A binder for this site on a Fis family transcriptional regulator from Glaciecola faced a mixed chemical problem. The surface combines helices, strands and a loop, with nonpolar side chains lying among charged ones. Covering nonpolar groups is generally favorable, but any polar group that loses its water along the way needs a new partner.

Target sequence: MNKTVKKLESNLVRALTVACEQAKLEVSGFEWLTHTAEYSNFPKSLLIRCIFDDDASLHKAKDSAHDLTIIRCIHKALLNAGILLQNPKKHVLFDTEQACEREHEGNWKKRIQTRH

Starting minibinder, 74 residues: QYHLPYPEAKRVAKLAYSRVAGGAKIITADAKRFRAYAKQVMEEMKKSGDDDKEFFDGAKSLYSYLDELLEERQ

Folding the sequences together gives this model.
């Protein structure tokens, strides 16, 4: 992996760590996030999966627009890191530990590989 | 204070390991907790003779990864 991609990945991880920590303070039931990116097509290829503990807490967050709170945390942190997204909502996916347990026996590697 | 009954610590360590195996690099503010639980699980498996080597190796990998992550954040 070349130096430029390694620096971009490091910058992205630091920014998303800030976003994740802030979103956990503000949104009940939100647990963690992870990302995938193809750096030959960045930032368009960036996907951020925001993981709640269960389906009920995710549904409650969506009903109260707290899913948008998470997207704002991500957008702000990425902007502060010099990463510009035209439409942040298109880059954020939501999921739950409960759904992963139900559908993939808790195996996030398998679930991420089969869901885009 | 990062200590749980062993079955619960094992469950939490398994969840954290699955996240890291899936490529997660943003383990969050819980990194100190998950590191402690990984260590607790390894110690208790040694004492009890639990021979699930794959799980033990996973807990060890999780501990090492989180330990390095926490050092970088210093």
């Amino acid at each position: 992996m070349n130096k430029t991609v390694k620096k971009l990945e490091s910058n992205l991880v630091r920014a998303l760590t800030v976003a994740c920590e802030q979103a956990k303070l503000e949104v009940s039931g939100f647990e963690w996030l992870t990302h995938t990116a193809e750096y030959s097509n960045f930032p368009k290829s960036l996907l951020i999966r925001c993981i709640f503990d269960d389906d009920a807490s995710l549904h409650k967050a969506k009903d109260s627009a707290h899913d948008l709170t998470i997207i704002r945390c991500i957008h702000k942190a990425l902007l502060n890191a010099g990463i510009l997204l035209q439409n942040p909502k298109k880059h954020v996916l939501f999921d739950t530990e409960q759904a992963c347990e139900r559908e993939h026996e808790g195996n996030w590697k398998k679930r991420i590989q089969t869901r885009h | 204070q990062y200590h749980l009954p062993y079955p619960e610590a094992k469950r939490v360590a398994k969840l954290a390991y699955s996240r890291v195996a899936g490529g997660a690099k943003i383990i969050t503010a819980d990194a100190k907790r998950f590191r402690a639980y990984a260590k607790q699980v390894m110690e208790e498996m040694k004492k009890s003779g639990d021979d699930d080597k794959e799980f033990f190796d996973g807990a060890k990998s999780l501990y090492s990864y989180l330990d390095e992550l926490l050092e970088e954040r210093q």

All structures and effects on binding described here were computed, and none was measured. Each round made substitutions in the current lead, meaning the best binder so far. At first this was the starting design, which could not be placed reliably on the target.

## Round 1: positions 22 and 73

The binder received G to Q at position 22 in helix 1 and R to H at position 73 in helix 3. Neither original residue had assignable contacts. The variant ranked worse and was dropped. Its placement was also uncertain, so no contact explained the result.

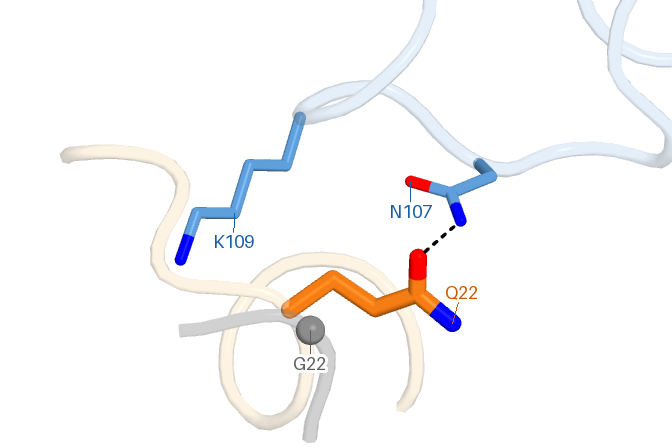
G to Q at position 22 near target N107 and K109, with the old binder laid onto the new pose, the old residue gray, the new one orange and target residues blue. Only one of the repeated predictions is pictured each time, with dashes for its possible hydrogen bonds; the text follows the consensus of the predictions, so the two can differ.

## Round 2: positions 19 and 73

Two helical arginines with no known partners were replaced, R to G at position 19 and R to Q at position 73. The predicted effect was negative, and no clear binding mode emerged. Glycine may have destabilized helix 1, although the loss of positive charge could also have mattered.

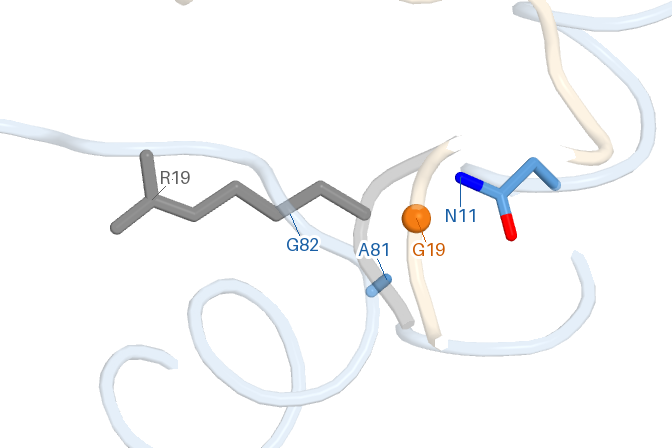
R to G at position 19 with target N11, A81 and G82, the old binder overlaid on the new pose.

## Round 3: positions 18 and 29

This round paired S to L at position 18 in helix 1 with A to N at position 29 in helix 2, both without established contacts. The pair was computed to be unfavorable. The interface stayed undefined, but asparagine's low helix propensity was one possible cost.

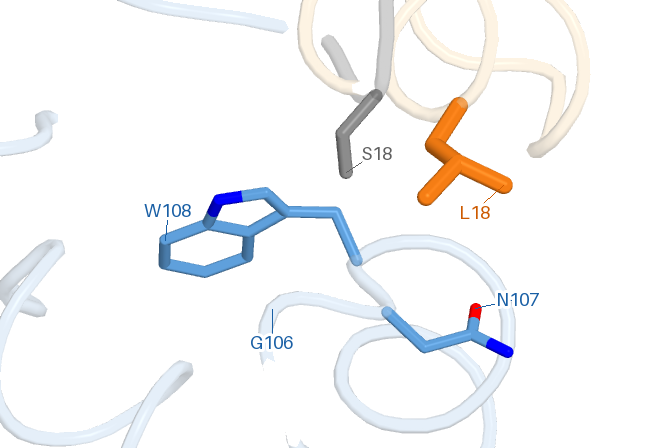
S to L at position 18 with target G106, N107 and W108.

## Round 4: positions 25 and 26

The loop between the binder's first two helices, whose contacts were unknown, took K to L at position 25 and I to W at position 26. The ranking was essentially unchanged, and the current lead stayed. This added nonpolar bulk did not settle the binder's orientation.

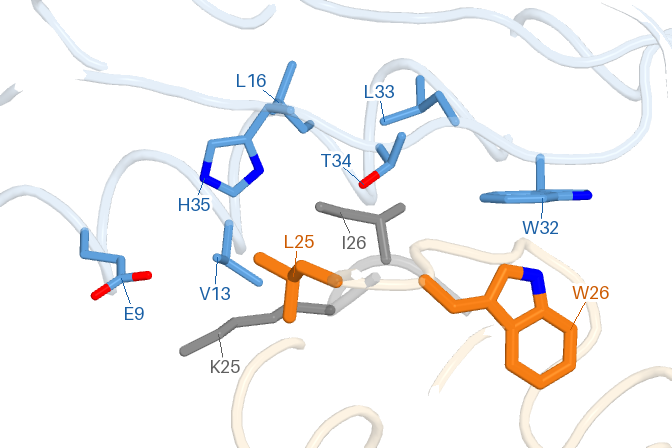
K to L at position 25 and I to W at position 26 with target V13, L16, W32 and L33.

## Round 5: positions 18 and 22

Two small helix 1 residues without defined partners became larger and nonpolar, S to I at position 18 and G to M at position 22. Together they were predicted to weaken binding. With no trustworthy model of the complex, the cause remained open.

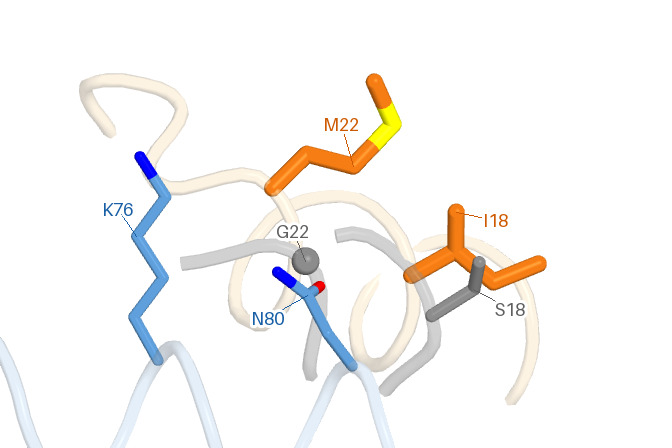
S to I at position 18 and G to M at position 22 with target K76 and N80, the old binder overlaid on the new pose.

## Round 6: positions 15 and 22

Helix 1, still lacking assigned contacts, received L to H at position 15 and G to D at position 22. This variant ranked worse and could not be positioned reliably. Both new residues favor helices less than leucine does, but any structural explanation was speculative.

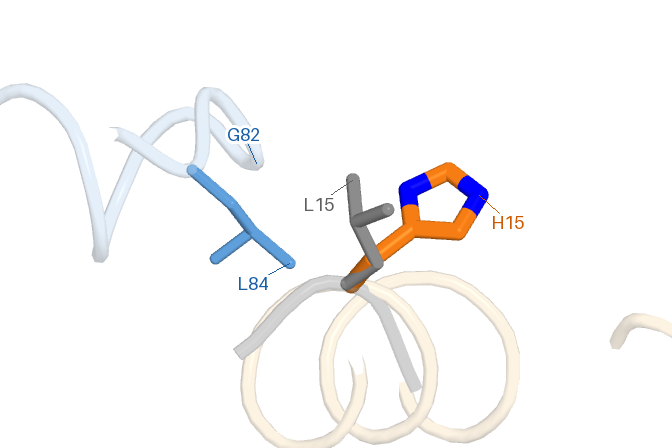
L to H at position 15 with target G82 and L84, the old binder superposed on the new pose.

## Round 7: positions 18 and 30

Glutamate replaced two helical residues whose partners were unknown, through S to E at position 18 and D to E at position 30. The computed effect was unfavorable. The binder had gained negative charge, but the complex was too uncertain to show whether that mattered.

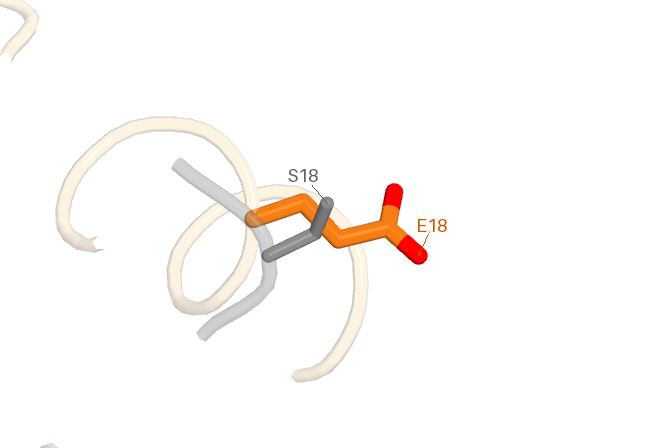
S to E at position 18, the old binder overlaid on the new pose, with no target residue near enough to draw.

## Round 8: positions 25 and 30

Next came K to R at position 25 in the loop and D to L at position 30 in helix 2, again with no prior contacts to consult. The predicted effect was negative. Position 25 kept its charge while position 30 lost one, and the unresolved interface offered no explanation.

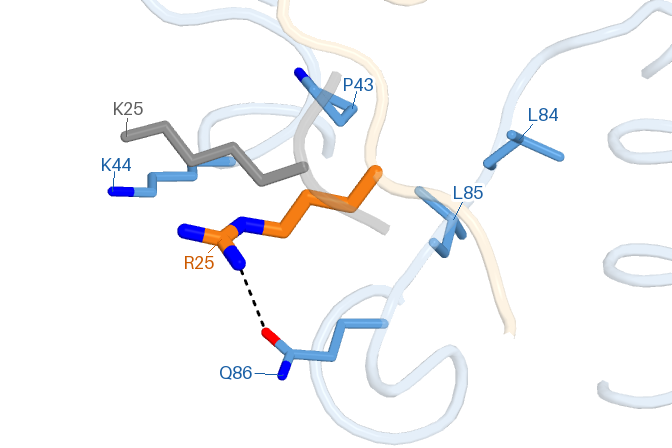
K to R at position 25 with target P43, K44, L84, L85 and Q86, the old binder superposed on the new pose.

## Round 9: positions 19 and 24

The substitutions were R to Q at position 19 in helix 1 and A to G at position 24 in the loop, neither with a known partner. They were predicted to weaken binding, and the orientation remained doubtful. A lost charge or a more flexible loop might have contributed.

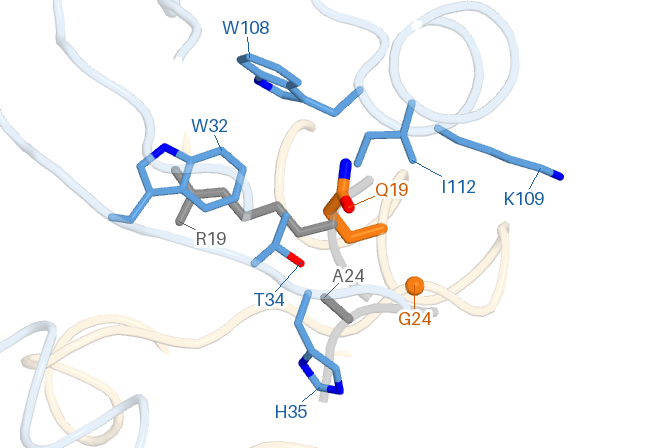
R to Q at position 19 and A to G at position 24 with target W32, T34 and W108, the old binder overlaid on the new pose.

## Round 10: positions 22 and 25

This round combined G to S at position 22 with K to I at position 25, both lacking assigned contacts. The variant ranked far better and became the current lead.

A well-defined interface appeared. Binder I25 nestled against target V13, L16, T17 and L33, and its backbone hydrogen-bonded to that of L33. The backbone of binder S22 bonded to target T34. Isoleucine plausibly suited this largely nonpolar patch better than charged lysine, and its branched shape favors the extended backbone that pairs with a strand. Leucine had brought no gain in round 4, perhaps because of its shape or the accompanying tryptophan. Still, neither substitution here was tested alone.

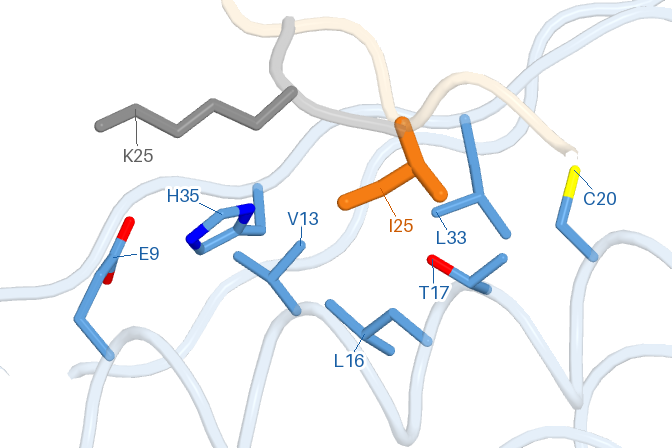
K to I at position 25 with target V13, L16, T17 and L33.

## Round 11: positions 19 and 23

The new lead received R to I at position 19 and G to Y at position 23. Binder R19 had formed salt bridges with target E31 and E97 and rested on target W32, while the backbone of binder G23 bonded to target T34. The predicted effect was strongly negative, and the defined binding mode disappeared. Isoleucine could not replace the charge pairing, and tyrosine may have crowded the loop.

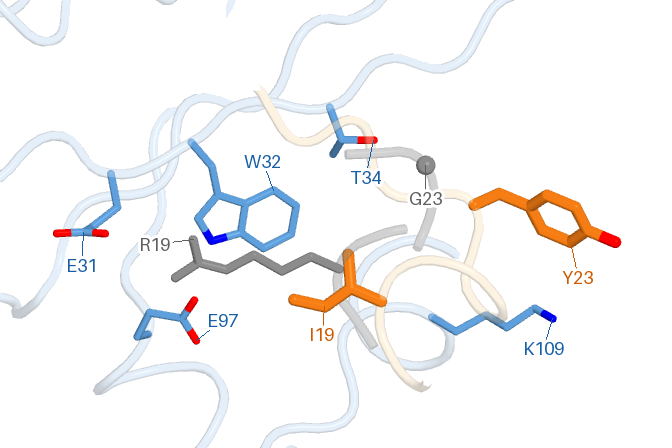
R to I at position 19 and G to Y at position 23 with target E31, W32, T34 and E97, the variant laid onto the lead's pose.

## Round 12: positions 19 and 27

Here R to V at position 19 accompanied I to K at position 27. Binder R19 held the same salt bridges, and loop residue I27 lay against target C20, E21 and K24. The pair was computed to be highly unfavorable, leaving no dependable placement. Besides removing arginine's interactions, it may have put an unwelcome positive charge near target K24.

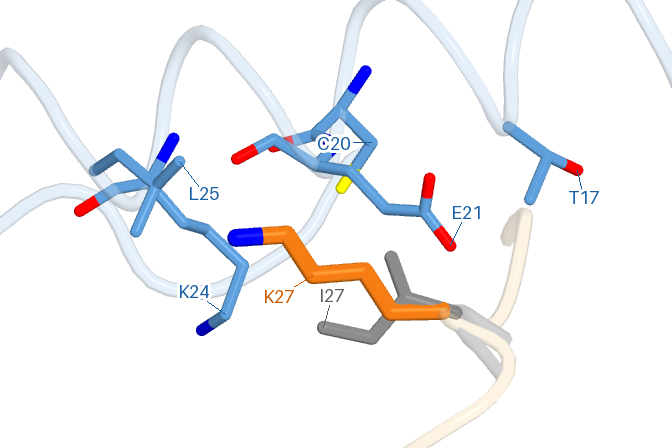
I to K at position 27 with target C20, E21 and K24, the variant laid onto the lead's pose.

## Round 13: positions 17 and 22

Helix 1 took Y to I at position 17 and S to G at position 22. Binder Y17 had made no persistent target contact, and S22 reached target T34 through its backbone. The pair was predicted to strengthen binding greatly and was carried forward as the current lead.

Binder I17 likewise had no consistent partner, and G22 kept the backbone bond, so these contacts did not explain the gain. Isoleucine might have improved the binder's own packing, or glycine might have eased the turn out of the helix. Serine at position 22 was evidently dispensable, at least alongside I17.

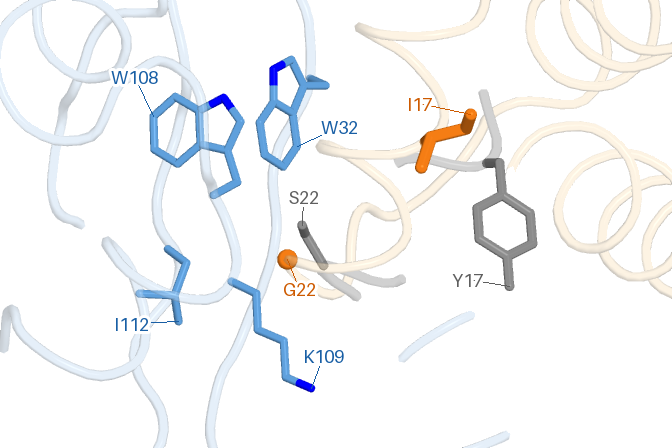
S to G at position 22 and Y to I at position 17 with target W32, W108, K109 and I112.

## Round 14: positions 18 and 19

The substitutions were S to Y at position 18 and R to L at position 19. Binder S18 had hydrogen-bonded to the backbone of target G106 and W108, while R19 now engaged target W32 and E97. The variant ranked far worse and lost its clear orientation. Tyrosine was probably too long to reproduce serine's bonds, and leucine could form no salt bridge.

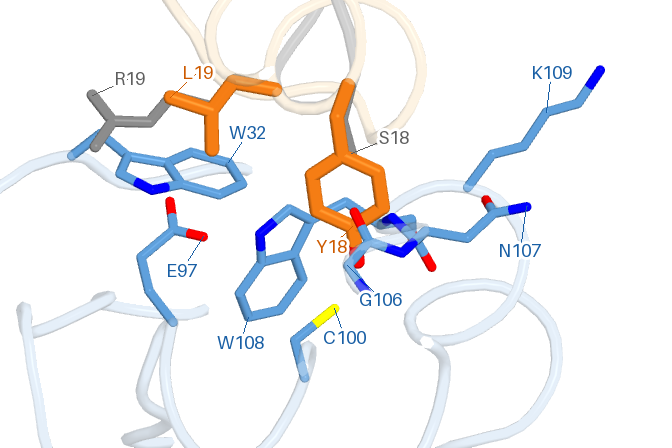
S to Y at position 18 and R to L at position 19 with target W32, E97, G106 and W108, the variant laid onto the lead's pose.

## Round 15: positions 24 and 25

The loop received A to S at position 24 and I to A at position 25. Binder A24 had touched target W32, and I25 had covered the patch around target V13 and L33. Binding was predicted to weaken sharply, and the placement became unreliable. Alanine likely left that patch underfilled, while serine may have put a hydroxyl where a methyl group fitted better.

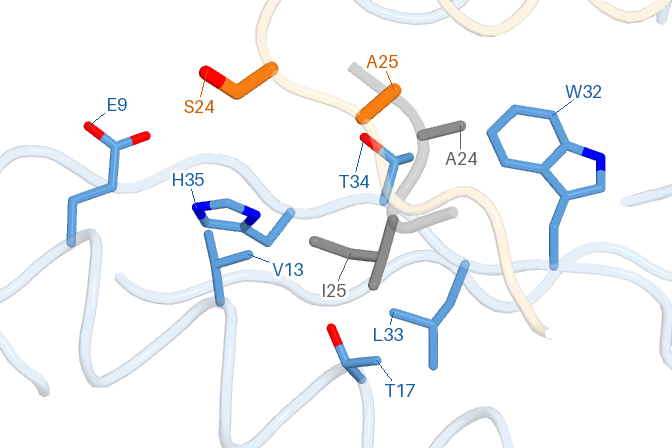
A to S at position 24 and I to A at position 25 with target V13, T17, W32 and L33, the variant laid onto the lead's pose.

## Round 16: positions 19 and 30

This round joined R to V at position 19 with D to S at position 30. Binder R19 had contacted target W32 and E97, whereas D30 only grazed target K24 and E31. The computed effect was strongly unfavorable, and no new contacts could be assigned. Losing arginine seemed the likelier cause, since every variant without it ranked worse, although it was never changed alone.

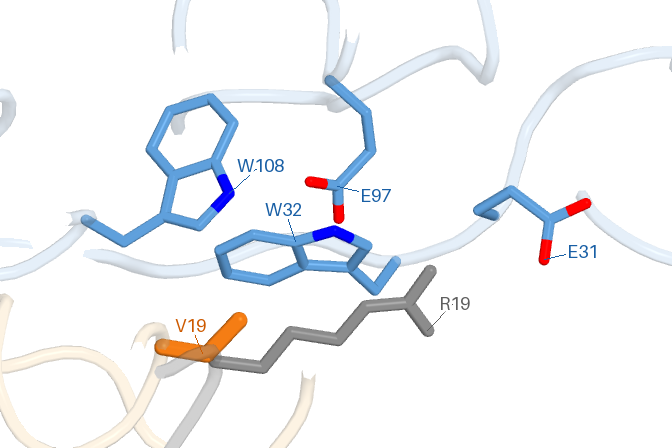
R to V at position 19 with target E31, W32, E97 and W108, the variant laid onto the lead's pose.

## Round 17: positions 24 and 27

The loop took A to L at position 24 and I to Q at position 27. Binder A24 had sat against target W32, and I27 against target C20, E21 and K24. This variant ranked far worse, with its interface unresolved. Leucine may have been too bulky beside the tryptophan, and glutamine too polar to replace isoleucine.

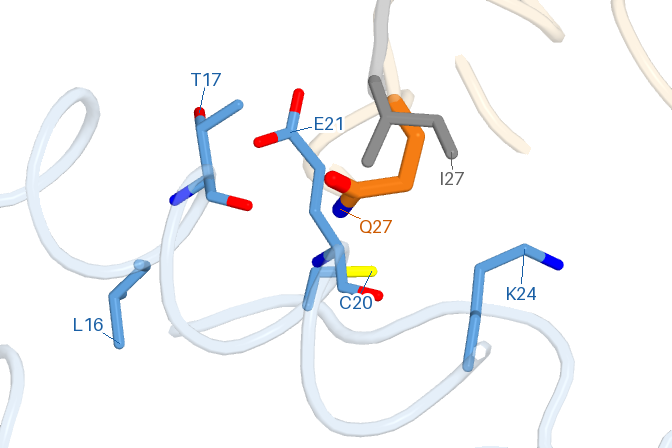
I to Q at position 27 with target C20, E21 and K24, the variant laid onto the lead's pose.

## What the predictions favored

The best design came from round 13 and ranked far better than the start, with a confidently predicted interface. Because position 22 had returned to glycine, its net substitutions were Y to I at position 17 and K to I at position 25.

Final sequence: QYHLPYPEAKRVAKLAISRVAGGAIIITADAKRFRAYAKQVMEEMKKSGDDDKEFFDGAKSLYSYLDELLEERQ

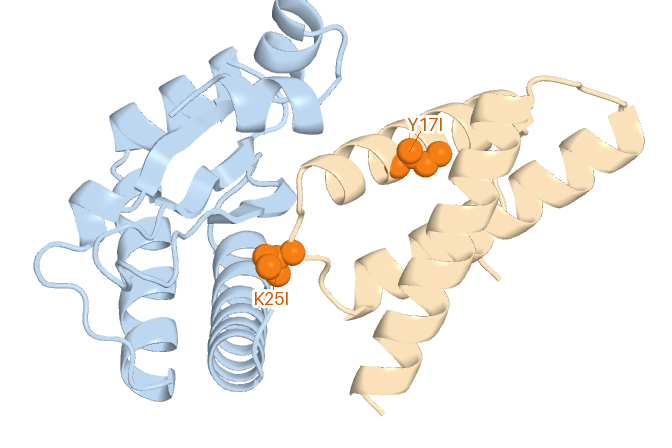
The final complex, with the target pale blue, the binder pale orange and side chains that differ from the start as orange spheres.

The predictions favored an interface built from the end of binder helix 1 and the following loop. Branched nonpolar I25 and I27 lay against a target helix, with the I25 backbone also pairing with target L33. Small A24 and long, positive R19 met target W32, and the arginine also paired with target E97. Short, polar S18 bonded to the backbone of target G106 and W108, while binder G22 and G23 offered their backbones to target T34. Binder I17 belonged to the best combination without any steady contact of its own.

With the caution that all substitutions came in pairs, the predictions argued against removing the binder's arginine at position 19, adding bulk at positions 18, 22, 23 or 24, or making position 24 polar. They also disfavored a charged or very small side chain at position 25 and a polar or charged one at position 27.